# Mutational analysis of a nanobody designed against MjaI

The target was the restriction endonuclease MjaI, or the portion of it given below. Its site combined a helical surface bearing isoleucines with neighbouring strands and loops, where hydrophobic and polar side chains were interspersed.

Target sequence: MVVNRTFDGYQSEIQTIYGQLEKILKIKIEPAPDEWDRGYNVDYFIKIKNKYIGLQIKPAGYEYITQIINEREQQKKTHKKFTLKYGGEVFYVISITEGKNKIIHNPEVIEKIKKEIEKLKKS

Starting nanobody (VHH) sequence: QLQLQESGPGLVKPSETLSLTCTVSGGSISIYYYRWGWIRQPPGKGLEWIGHIYYYGLTSYNPSLENRVTISVDTSKNQFSLKLSSVTAADTAVYYCARSESNRRLLESLDYRGQGTLVTVSS

Here is the predicted structure of the unmutated complex.
Amino acid sequence: MVVNRTFDGYQSEIQTIYGQLEKILKIKIEPAPDEWDRGYNVDYFIKIKNKYIGLQIKPAGYEYITQIINEREQQKKTHKKFTLKYGGEVFYVISITEGKNKIIHNPEVIEKIKKEIEKLKKS
Amino acid sequence: QLQLQESGPGLVKPSETLSLTCTVSGGSISIYYYRWGWIRQPPGKGLEWIGHIYYYGLTSYNPSLENRVTISVDTSKNQFSLKLSSVTAADTAVYYCARSESNRRLLESLDYRGQGTLVTVSS
Repeated sequence: MVVNRTFDGYQSEIQTIYGQLEKILKIKIEPAPDEWDRGYNVDYFIKIKNKYIGLQIKPAGYEYITQIINEREQQKKTHKKFTLKYGGEVFYVISITEGKNKIIHNPEVIEKIKKEIEKLKKS
Repeated sequence: QLQLQESGPGLVKPSETLSLTCTVSGGSISIYYYRWGWIRQPPGKGLEWIGHIYYYGLTSYNPSLENRVTISVDTSKNQFSLKLSSVTAADTAVYYCARSESNRRLLESLDYRGQGTLVTVSS
């Protein structure tokens, strides 16, 4: 059964980081299956041919919290395993709060994602 | 280079809708890390942020005005607009459109601003 999220999710999608990325990149971004979330720390993905780009979305300040620094390094290791198995990079997208909205804190990641999309389209 | 120009009626009747358009020239409105905003300065007072929009549709509004304000964008015309409903004499001000970079304080991050247009609400 395919869950349809077109109408009731539209306003919530533009307010989400992945929804903003869909509009900016003009490409479908899908929630990761439980295996990818638990096993690879991948929250969302972009499918390009037979390969997958992963996205992990975290709030701003995550990189400065000392007690979770080791968790971030281990997440990088799981991202490498994802890339080896599924062919695409995993990108770390940082969000911040702006009023009632979440927005992308590290916007340079968008260009990196665009380059990876084009790279995988050619392979 | 980049120029922002306000246009719209300079006189608006009480209880009606103030409507302004900002035309962007010398650059593209479709840049994901810029906020396209409206600010105003009532006579003898400081600048007041009204709200802003990202070109992909995400908006944020001053809580004191949010029930009366709508900001929209037309990327095909390289324009964005302001509608402020149910105006009173308190809405008489010089209105400016402006660009700012996301992740910075709104008024401190303005890098381009229009010349401003006086809108008088006749009572």

Every structure here was computed, and every binding outcome was inferred from those models rather than measured. Residues were numbered sequentially along each chain, without an antibody numbering scheme.

In the starting model, binder Y32, Y56 and L58 lay against target isoleucines, while binder R35, H52 and Y54 converged on target E98. The backbone of binder T59 hydrogen-bonded to target N101, and binder E66 formed a salt bridge with target K100. Each variant was made from, and compared with, the best design at that point, termed the parent.

## 1. Y to E at position 32 and L to H at position 58

Both mutations replaced interface residues. Y32 in CDR1 had rested against target I24, P107 and I110, hydrogen-bonding to E111 and the P107 backbone. L58 in CDR2 had contacted target I14, Q15 and N101.

Predicted binding was greatly reduced, and the complex could not be modelled reliably. Glutamate may have been repelled by target E111, and histidine may have suited target I14 poorly, but their effects could not be separated.

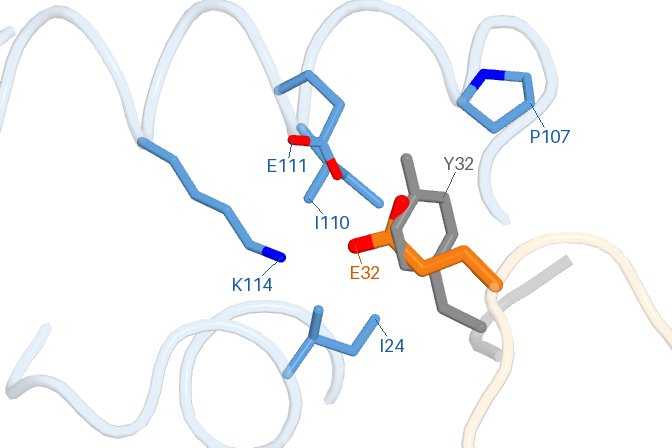
Y to E at position 32, overlaid on the parent's pose, with the old side chain gray, the new one orange and target I24, P107, I110, E111 and K114 blue. The close-ups each come from a single predicted structure, whose polar contacts are dashed; the text follows the consensus of the predictions, so the two can differ.

## 2. N to M at position 103

Methionine replaced a CDR3 asparagine that had only grazed target I96, I103, I104, H105 and P107.

The variant was predicted to bind far worse, and its placement was uncertain. Despite the nearby isoleucines, this position may have lacked room for a longer side chain or needed a polar amide.

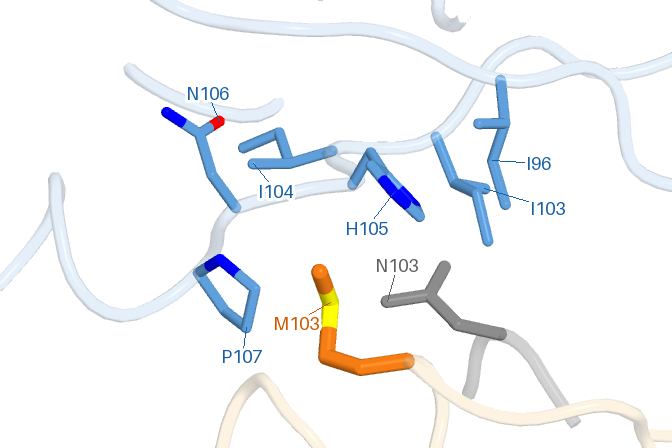
N to M at position 103, overlaid on the parent's pose near target I96, I103, I104, H105 and P107.

## 3. G to D at position 57

This mutation added an acidic side chain to CDR2, where glycine had made marginal contact with target I14.

Predicted affinity was lower. No dependable structure was available to explain this, although aspartate might have disfavored a loop conformation accessible to glycine.

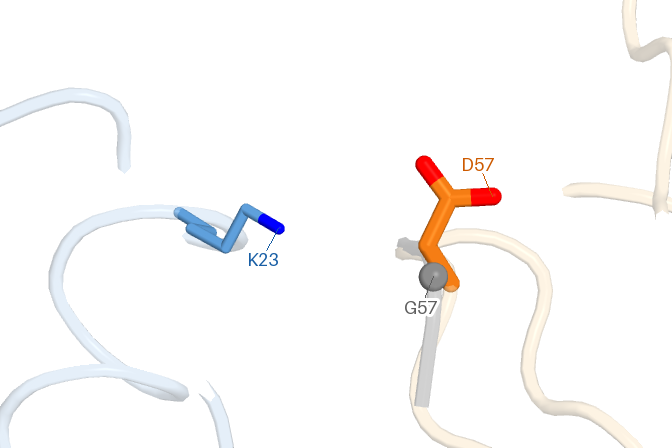
G to D at position 57, shown with target K23.

## 4. L to S at position 58

Binder L58, which had lain against target I14, Q15 and N101, was changed on its own to serine.

This sharply reduced predicted binding and left the docking unresolved. A small hydroxyl side chain probably could not cover target I14 as leucine had.

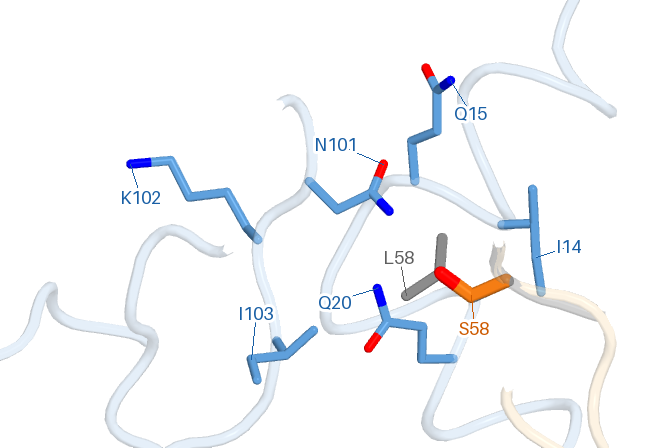
L to S at position 58, superposed on the parent's pose beside target I14, Q15 and N101.

## 5. N to G at position 103

Glycine removed the side chain of binder N103, which had sat loosely beside target I96, I103, I104, H105 and P107.

Predicted affinity was much lower, with no well-defined binding mode. Since methionine had also fared poorly, crowding alone was an unlikely explanation. Both mutations removed the amide, which may have mattered more than its light contacts suggested.

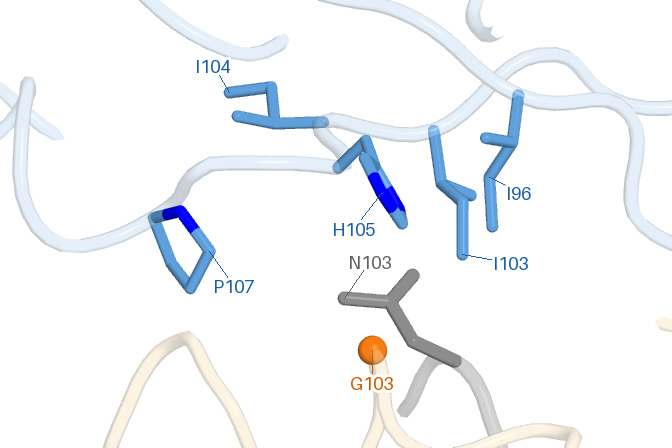
N to G at position 103, superposed on the parent's pose with target I96, I103, I104, H105 and P107.

## 6. L to V at position 58 and N to S at position 103

Two binder side chains were shortened: L58, which had contacted target I14, Q15 and N101, and N103, which had skirted target H105 and its neighbours.

The pair was predicted to bind much worse and gave no trustworthy complex. Retaining hydrophobicity at one position and polarity at the other was insufficient, perhaps because reach also mattered. Either mutation could have been responsible.

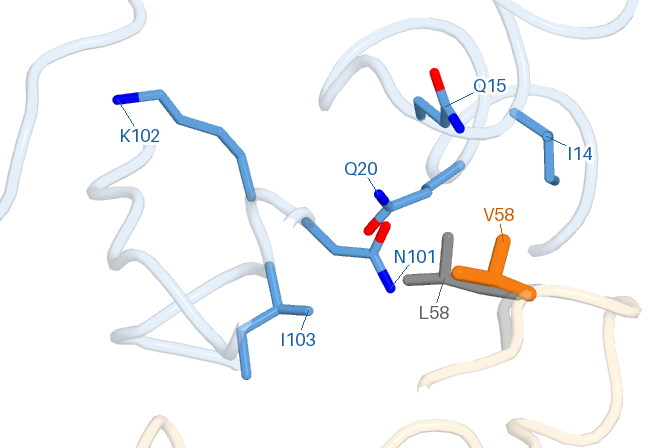
L to V at position 58, overlaid on the parent's pose near target I14, Q15 and N101.

## 7. Y to R at position 32 and Y to F at position 33

Adjacent CDR1 tyrosines were replaced. Y32 had covered target I24, P107 and I110 and hydrogen-bonded to E111 and the P107 backbone, whereas binder Y33 had made no persistent contact.

Predicted binding was reduced, and the new contacts could not be established. Arginine could in principle pair with target E111, but may have been a poor substitute for a ring on this hydrophobic patch. An effect of losing the hydroxyl of binder Y33 was not excluded.

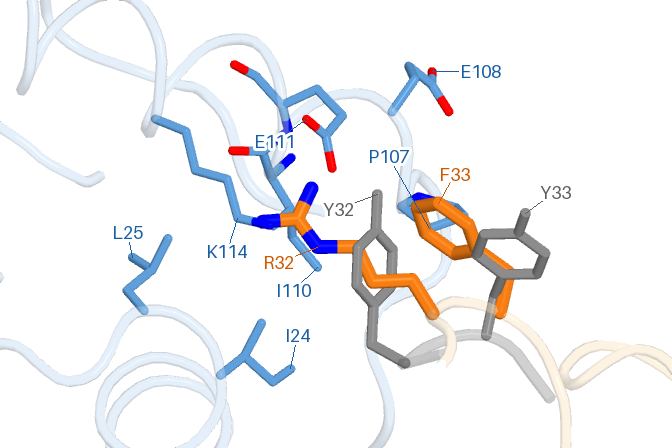
Y to R at position 32 and Y to F at position 33, overlaid on the parent's pose with target I24, P107, E108, I110 and E111.

## 8. Y to S at position 56

Serine replaced the CDR2 tyrosine that had nestled against target I14, Q20 and I24.

The result was a far lower predicted affinity and an uncertain binding orientation. The ring had probably buried hydrophobic surface on both isoleucines, which serine was too small to span.

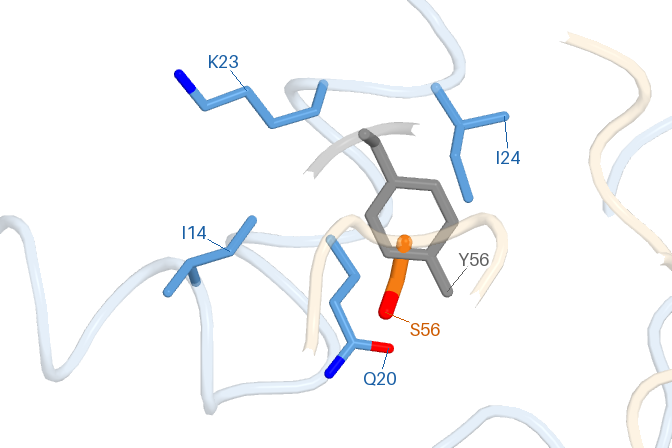
Y to S at position 56, superposed on the parent's pose beside target I14, Q20, K23 and I24.

## 9. Y to W at position 54 and Y to N at position 56

Two CDR2 tyrosines were mutated. Y54 had leaned on target E98 and I103 and hydrogen-bonded to that glutamate, while binder Y56 had contacted target I14, Q20 and I24.

Predicted binding was strongly reduced, and no reliable interface emerged. Tryptophan was bulkier and lacked the hydroxyl, while asparagine offered little hydrophobic surface. Either change, or both, could have explained the loss.

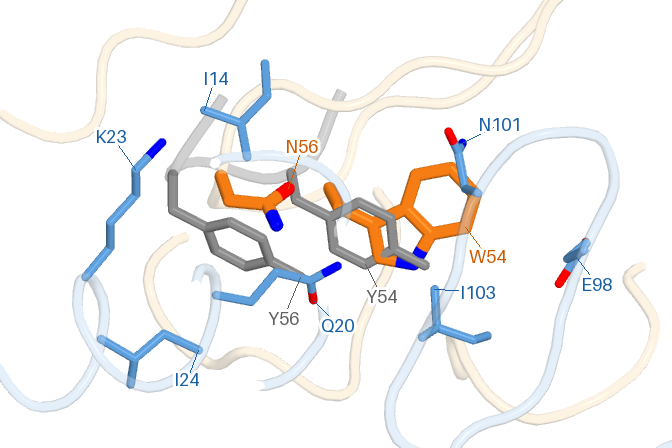
Y to W at position 54 and Y to N at position 56, with target I14, Q20, I24, E98 and I103.

## 10. Y to S at position 56 and L to V at position 110

Serine again replaced binder Y56, which had covered target I14, Q20 and I24. Valine replaced L110 in CDR3, which had no stable contact with the target.

This variant was predicted to bind far worse and could not be positioned with confidence. As variant 8 showed, the serine alone sufficed for a large loss, and valine did not rescue it.

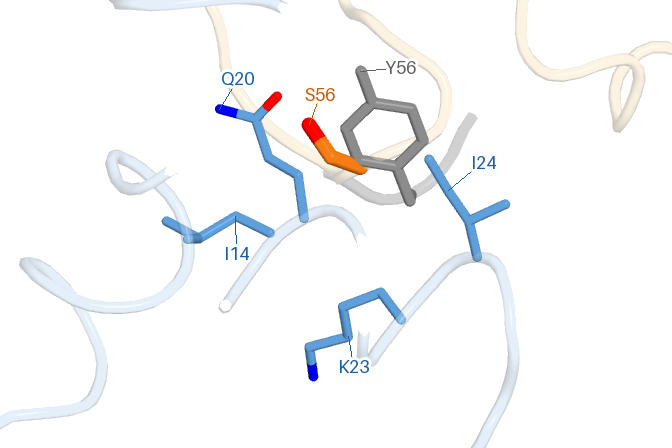
Y to S at position 56, overlaid on the parent's pose with target I14, Q20, K23 and I24.

## 11. Y to D at position 55

Aspartate replaced a CDR2 tyrosine that had merely brushed target I24.

Predicted affinity was much lower, and the complex was poorly defined. So slight a contact did not explain the loss. The ring may have supported the loop, or a charge may have been unfavorable beside target I24.

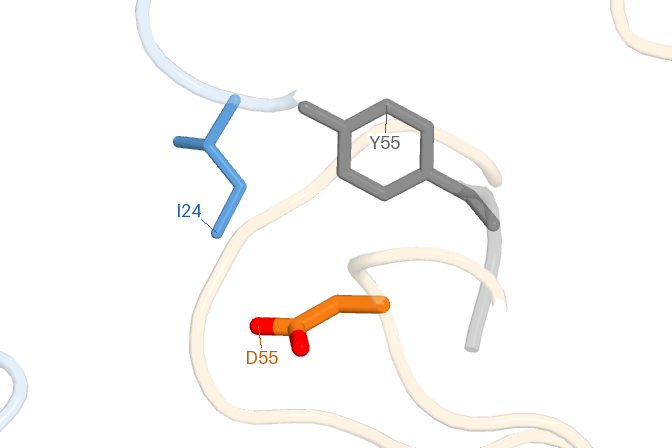
Y to D at position 55, superposed on the parent's pose near target I24.

## 12. S to T at position 60

The parent was still the starting design. Threonine added a methyl group to S60 in CDR2, which had lightly touched target E98 and N101.

Predicted binding was improved, and the variant became the parent. Binder T60 now hydrogen-bonded to target N101, possibly because the branched side chain held its hydroxyl in a more suitable orientation.

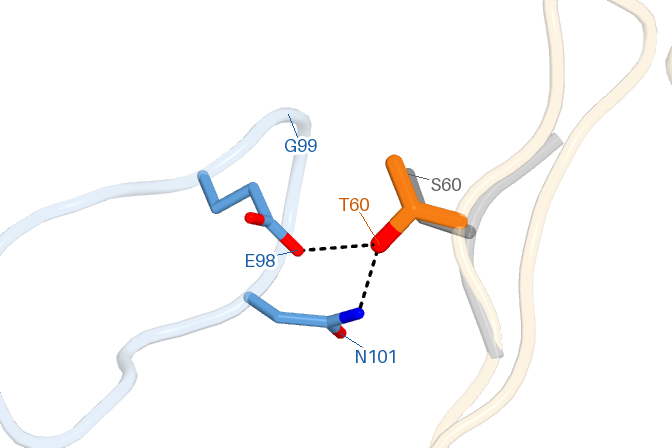
S to T at position 60, with target E98, G99 and N101.

## 13. R to K at position 35 and H to N at position 52

Both mutations altered partners of target E98, which had formed a salt bridge with R35 in CDR1 and a hydrogen bond with H52 in CDR2.

The variant was predicted to bind better, and both mutations were carried forward. K35 preserved the salt bridge and N52 the hydrogen bond. Elsewhere, binder T60 settled against target E98, and binder N103 rested on target H105 and hydrogen-bonded to its backbone. The smaller side chains may have allowed a closer fit, although neither was tested alone.

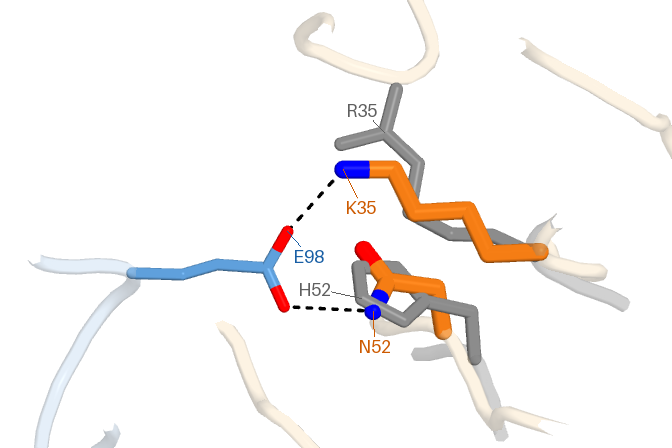
R to K at position 35 and H to N at position 52, with target E98.

## 14. N to Q at position 52 and T to N at position 60

Glutamine lengthened binder N52, which had hydrogen-bonded to target E98. Asparagine replaced binder T60, which had lain against target E98 and hydrogen-bonded to both it and N101.

A large reduction in predicted binding followed, with no convincing docked arrangement. Both replacements could still form hydrogen bonds, suggesting that length and shape mattered at one or both positions.

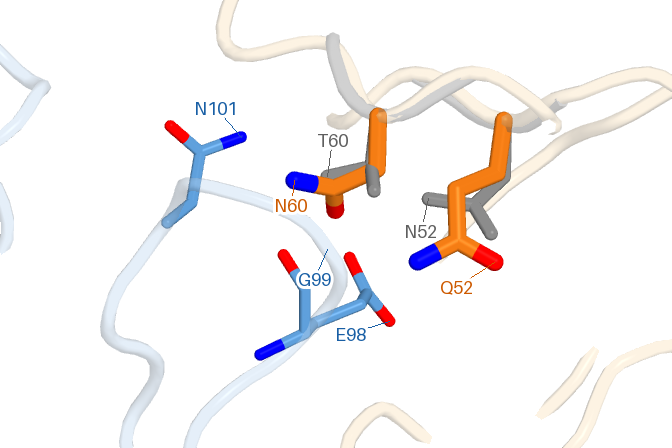
N to Q at position 52 and T to N at position 60, overlaid on the parent's pose with target E98, G99 and N101.

## 15. I to N at position 31

Asparagine replaced a CDR1 isoleucine that had made no sustained contact with the target.

Predicted affinity was higher, and the mutation was retained. N31 made no lasting contact either, but binder Y33 now lay against target P107 and E108, and binder Y54 regained its packing against target E98. The benefit was probably indirect, with a polar residue perhaps letting CDR1 settle differently.

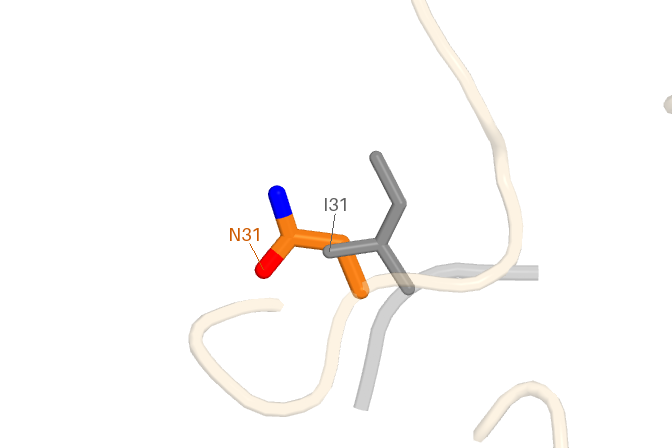
I to N at position 31, with no target residue close enough to be drawn.

## The best design and the target's preferences

Variant 15 was the best overall and was predicted to bind far better than the starting design. It carried N31, K35, N52 and T60, and its interface was modelled with confidence.

Final nanobody sequence: QLQLQESGPGLVKPSETLSLTCTVSGGSISNYYYKWGWIRQPPGKGLEWIGNIYYYGLTTYNPSLENRVTISVDTSKNQFSLKLSSVTAADTAVYYCARSESNRRLLESLDYRGQGTLVTVSS

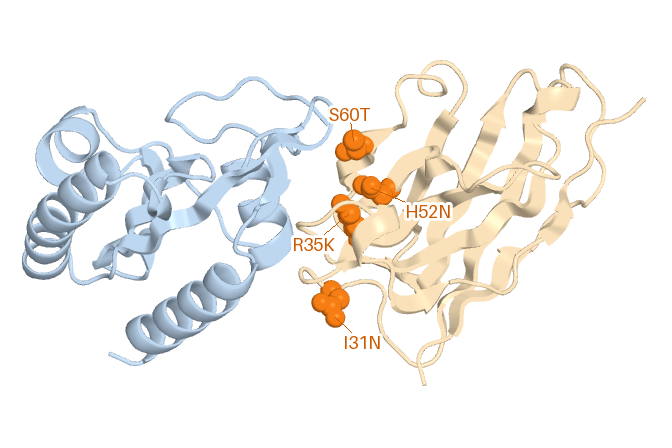
The final complex, with the target pale blue, the binder pale orange and side chains that differ from the start as orange spheres.

The predictions favored substantial hydrophobic cover for the target's isoleucines: tyrosine at binder position 32 over target I24 and I110, with a hydrogen bond to E111; tyrosine at 56 across target I14 and I24; and leucine at 58 against target I14.

Around target E98, they favored a compact polar cluster of binder K35, N52, Y54 and T60. Binder T60 and the T59 backbone also held target N101, binder E66 paired with target K100, and asparagine at binder position 103 reached the backbone of target H105. A polar asparagine was preferred to isoleucine at binder position 31, accompanied by contact of binder Y33 with target P107 and E108.

The predictions disfavored serine at binder positions 56 and 58, aspartate at 55 and 57, and methionine or glycine at 103. They also disfavored the paired mutations that placed a charge at 32 or enlarged side chains around target E98.